Mutational analysis of a minibinder against a polyketide cyclase/dehydrase

The target was a polyketide cyclase/dehydrase from Pseudomonadota.

Target sequence: MISAQSSIVIARPVEDVFRFISVDFFSNYPKWSPEVVELEQLSDGPVRVGTLGRQVRKDQGRRTESKFRITRFEPNQCFSCEGTGQVPFRVIYNFASLDQATQVKFTFELLKIDFFMRPFEKLIEAAIRGGTNSTVRNLKGLLEEKTM

Starting binder sequence: HKDKDKDKDKKEYKKALMEASKEMKKYFVKALKKFKKKQKKKPSSIDEKGKELAKISKNIVKKVKKKFGKKISLKTLEYMAERILELLVLLAQ

This is the structural model for those sequences.
């Protein structure tokens, strides 16, 4: 398992931050991750534990498809999903209320890598860390916009 | 005894895969550094970037095949390079 995390303070109430990221995930996710070019909820009903989704990412012109499941949905505390496929992943959003602001901690985990990928582990970890930093910065920018 | 010989062959193949991966790492690091520098100077479209990265992958497989082609099939080398590239494009941002 290779993982990294970043955190940021967003000047919005935790209820607003949690709703934007979790309840409205299928509307908002491509906004903070513009590499997502297709996003579909595969299950019916509101976002909850067990909700199924499909995404297509286009990173540097390379297209990949993955399916995922919401595994944690704890209002104003935690939102998490797990992907499947050749490179399975887990993402975790943790929320802490700080008066009129919210600390968001974003964790990305590669759960399994092929044996021959081991010479690249440090490069992969650096990429994950950069991605987590970009994610929390994007979320802060989006959530602190006046149109929110 | 036969089982020991099969285990020895399996260990040698895994060692060859690891050595091929280390060789690929040398070429990928160098090629992606050049790719990033080129994109800063004269940015390509998203589709052109994908085509350039695919060419980089093919060229790396070609180089590694010269050294490892008797031990590791072309199909396996192509699979390895494709998996590696999929993860490394996050670094090419």

All structures and changes in binding were predicted by computation, and none was measured experimentally.

In step 1, the binder mutations S21L, I84V and L85W made predicted affinity much lower. S21 had hydrogen-bonded to the backbone of target F116, whereas leucine only lay against F115 and F116. V84 lost the isoleucine's contacts with target F116, M117 and F120, while W85 still met target R62. The lost bond and packing may both have mattered, and the starting design was retained.

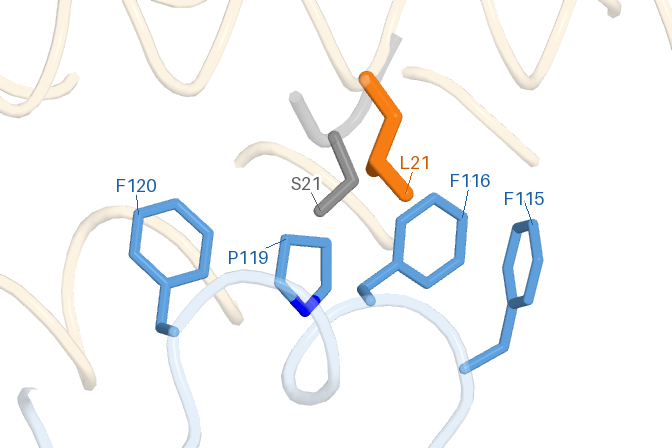
S21L beside target F115, F116, P119 and F120, with the old side chain gray, the new one orange and target residues blue. Here and below, any dashes link polar atoms that lie close in one sampled model; only those that persist from model to model count as bonds in the text.

Step 2 tried S21W, D47E and R83N, which were predicted to be severely damaging. The original residues had bonded to the target's F116 backbone, K58 and Q86, respectively. The mutant could not be placed reliably on the target, so its contacts offered no explanation.

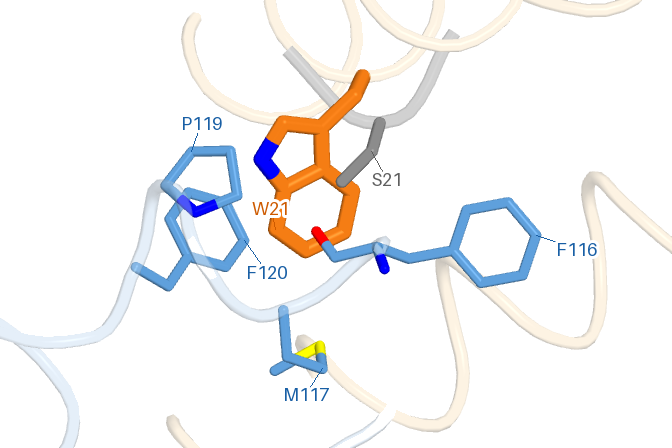
S21W with target F116, M117, P119 and F120.

In step 3, I46L and I84V left predicted affinity essentially unchanged and were not kept. L46 gave up contact with target K58, while V84 this time held on to target M117 and F120. Valine alone was therefore unlikely to explain step 1.

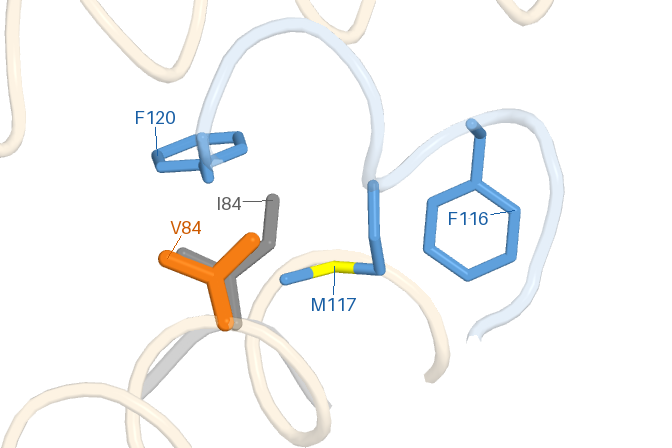
I84V with target F116, M117 and F120.

Step 4 combined V29W, R83H and L91Y and was expected to hurt binding. W29 rested on target L123, and residue 91 moved from target L123 and A127 to F108 and I128. H83 lacked the arginine's hydrogen bond to target Q86, although the cost could not be assigned to any single mutation.

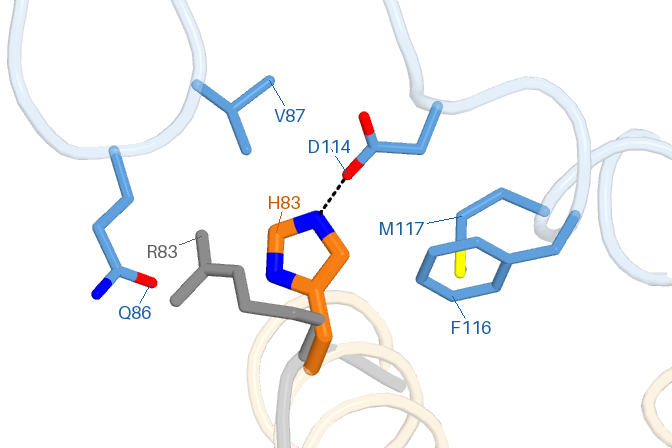
R83H with target Q86, V87, D114, F116 and M117.

With K25W, Y79K and I84P in step 5, predicted affinity fell sharply, and no dependable arrangement of the complex emerged. K25 had bonded to the backbone of target P119, and Y79 and I84 had covered target F116. Proline may also have disrupted the binder's third helix.

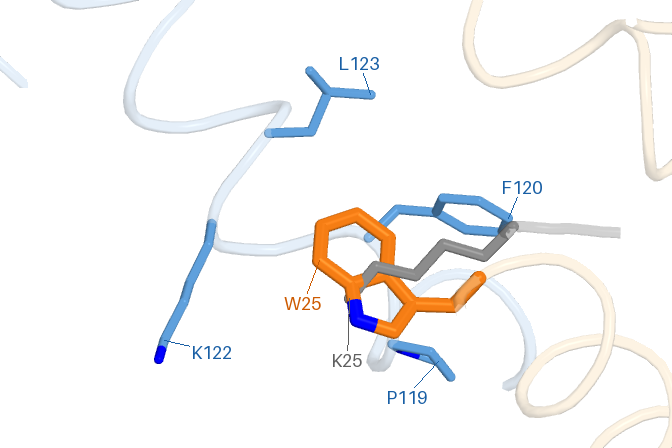
K25W with target P119, F120, K122 and L123.

The step 6 mutations, Y79V, R83Q and A92R, were predicted to be tolerated, without a gain, and were set aside. V79 no longer reached target F116, and Q83 lost the bond to target Q86. Residue 92 traded target Q60 for a salt bridge to E35 and a hydrogen bond to S134, perhaps offsetting those losses.

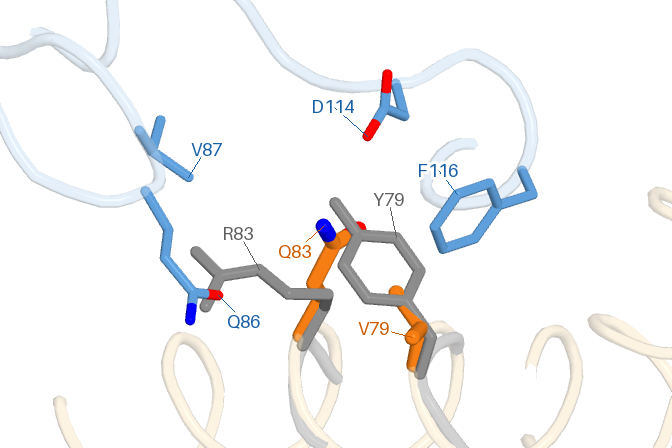
R83Q and Y79V with target Q86, V87, D114 and F116.

Step 7 introduced L53T, L90M and Q93Y with no appreciable change in predicted affinity, so the starting sequence remained the best design so far. The shorter T53 only grazed target Q60 and R62, against which leucine had packed. M90 and Y93 stayed as loosely engaged as their predecessors.

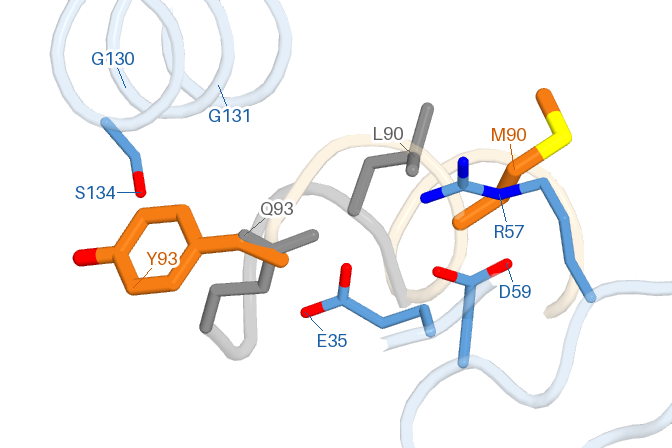
Q93Y and L90M near target E35, R57, D59 and G131, with the old binder overlaid on the new pose.

In step 8, M80R, L88Y and L91Y were expected to hurt binding greatly. R80 kept target F116 and added a salt bridge to D114, and Y91 again reached target F108 and I128. Residue 88, however, left target F120 and merely brushed Q60, suggesting that the new contacts could not replace its hydrophobic packing.

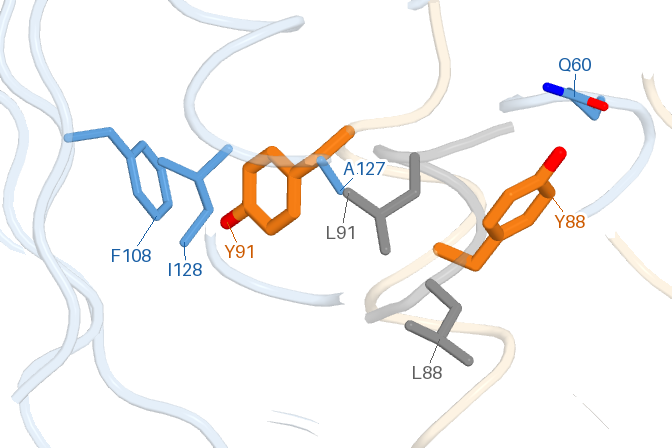
L91Y and L88Y near target Q60, F108, A127 and I128, with the old binder overlaid on the new pose.

Y79G and L90Q, in step 9, were predicted to be neutral and were not adopted. Glycine removed the contact between residue 79 and target F116, while Q90 settled against target D59, which leucine had scarcely met. Together with step 6, this suggested that the Y79 ring was dispensable.

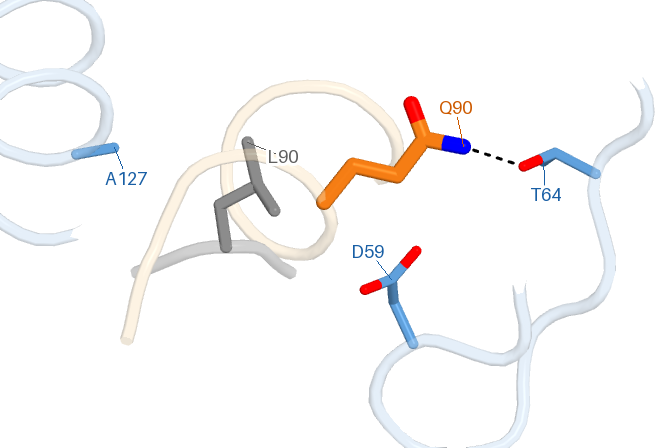
L90Q with target D59, T64 and A127.

Step 10 brought I84F, L88Y and L91Y, which were predicted to be tolerated but were not carried forward. F84 left target F116 and spread across M117, F120, L123 and I124. Y88 now lay on target L123 and A127, and Y91 on target F108, A127 and I128. Since step 8 shared both tyrosines, either M80R had been harmful there or I84F compensated here.

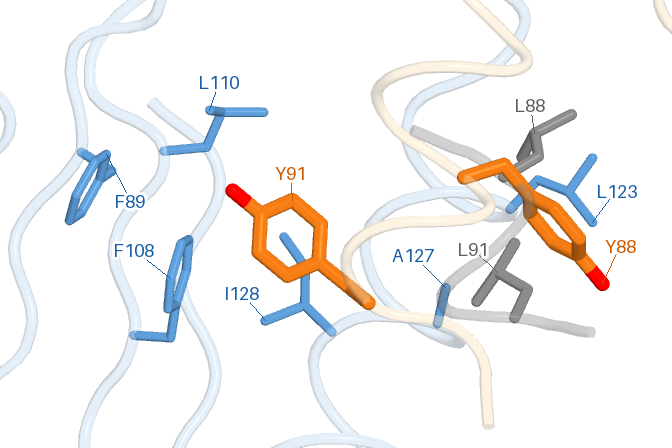
L91Y and L88Y near target F108, L123, A127 and I128, with the old binder overlaid on the new pose.

In step 11, E86N and Q93N gave higher predicted affinity and produced a new best design so far. Binder E86 had hardly engaged the target, whereas N86 hydrogen-bonded to target R62 and Q86, the latter released by binder R83. An amide can both donate and accept hydrogen bonds, which may suit this polar patch. N93 made only glancing contacts, but the two mutations were not tested separately.

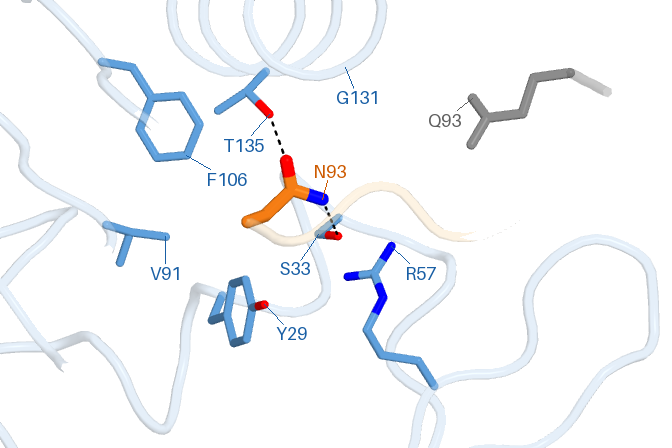
Q93N near target Y29, S33, R57 and G131, with the old binder overlaid on the new pose.

Step 12 added K14R and G50F to that design and was predicted to be strongly damaging. R14 preserved the contact with target F115. F50 pressed on target G61 and R62 where glycine had made little contact, and binder K25, F28 and I46 lost packing on target L123, F120 and K58, respectively. The bulky ring may have shifted the binder.

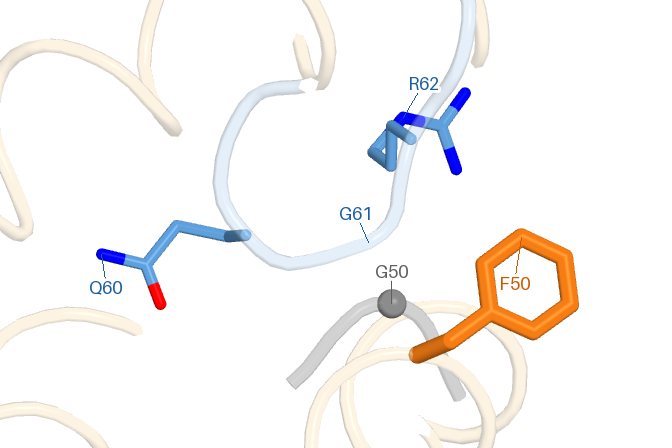
G50F with target Q60, G61 and R62.

K36R, I46L and K49R, in step 13, were expected to help and joined E86N and Q93N in the best design so far. R49 packed against and hydrogen-bonded to target Q60, which lysine had only skimmed. Residue 36 stayed off the target, and L46 lost target K58 as in step 3, making R49 a plausible but unproven source of the gain. The binder's tail also rearranged, with L90 meeting target F108 and N93 bonding to target R57.

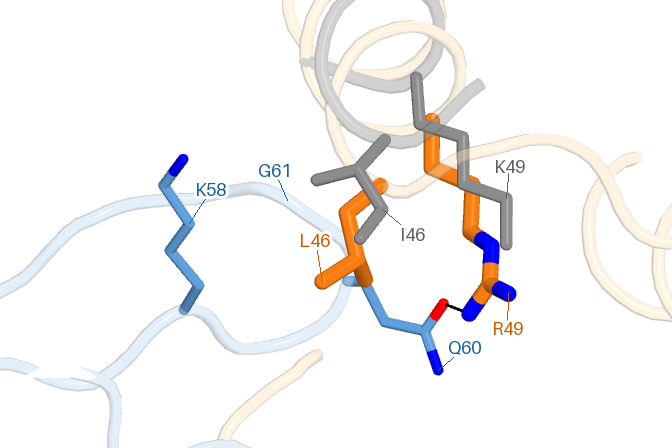
I46L and K49R with target K58, Q60 and G61.

In step 14, K14R and A92D lowered predicted affinity relative to that design. R14 again kept target F115, but residue 92 moved from target F108 and G131 to Q60, and binder L90 also lost F108. A carboxylate was probably ill suited to the nonpolar site that alanine had occupied.

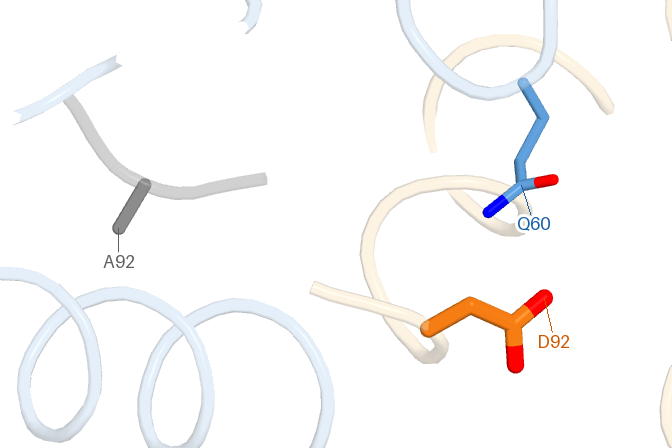
A92D near target Q60, with the old binder overlaid on the new pose.

Step 15 paired A54K with L88K, and predicted affinity was far lower. L88 had nestled against target F120, L123 and I124, whereas K88 only approached target D59. Residue 54 had little contact before or after, so the likelier cause was the replacement of a hydrophobic anchor by a charged side chain.

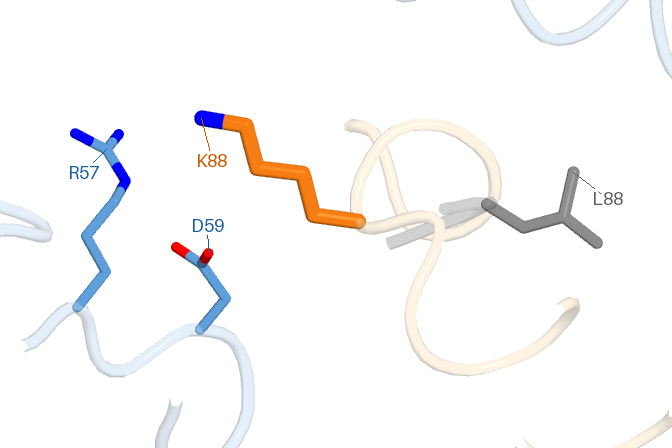
L88K near target R57 and D59, with the old binder overlaid on the new pose.

In step 16, S21G, M80I and N93Q were expected to hurt binding severely. G21 lost the hydrogen bond to the target F116 backbone, and Q93 lost the asparagine's bonds to target Y29 and R57. I80 still touched target F116, so the missing polar contacts offered the simplest interpretation.

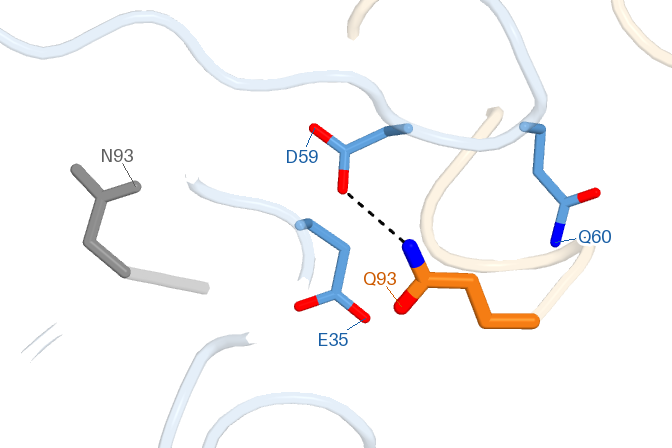
N93Q near target E35, D59 and Q60, with the old binder overlaid on the new pose.

The best design overall came from step 13. It carried K36R, I46L, K49R, E86N and Q93N, and its predicted affinity was much higher than that of the starting binder.

Final binder sequence: HKDKDKDKDKKEYKKALMEASKEMKKYFVKALKKFRKKQKKKPSSLDERGKELAKISKNIVKKVKKKFGKKISLKTLEYMAERILNLLVLLAN

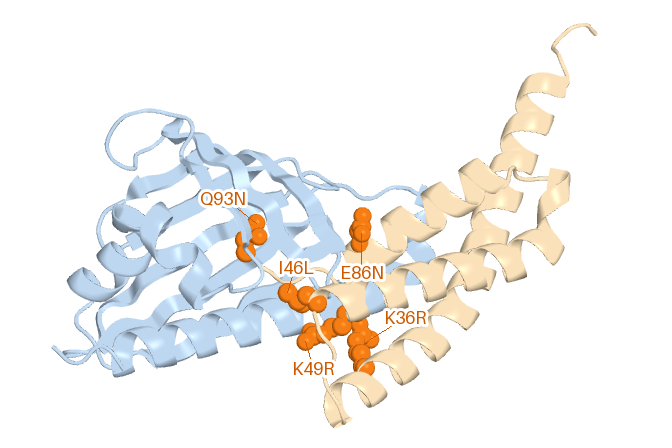
The whole final complex, with the target pale blue, the binder pale orange and side chains that differ from the start as orange spheres.

Taken together, the predictions favored a binder that covered the target's hydrophobic stretch from F115 to I124 with nonpolar side chains, chiefly L17, M18, F28, M80, I84, L87 and L88. Binder S21 and K25 added hydrogen bonds to the backbone of that stretch. On the target's polar surface, the favored arrangement paired binder D47 with K58, binder R49 with Q60, binder E82 with R62, and the amide of binder N86 with R62 and Q86. In the tail, it placed nonpolar L90 and A92 against target F108, and the short amide of N93 against target Y29 and R57.

Binder positions 46 and 79 appeared permissive, and aromatic residues at 84, 88 and 91 were tolerated together. The predictions argued against replacing S21, bulk at position 50, proline at 84, lysine at 88 and aspartate at 92, although each of these was seen only alongside other mutations.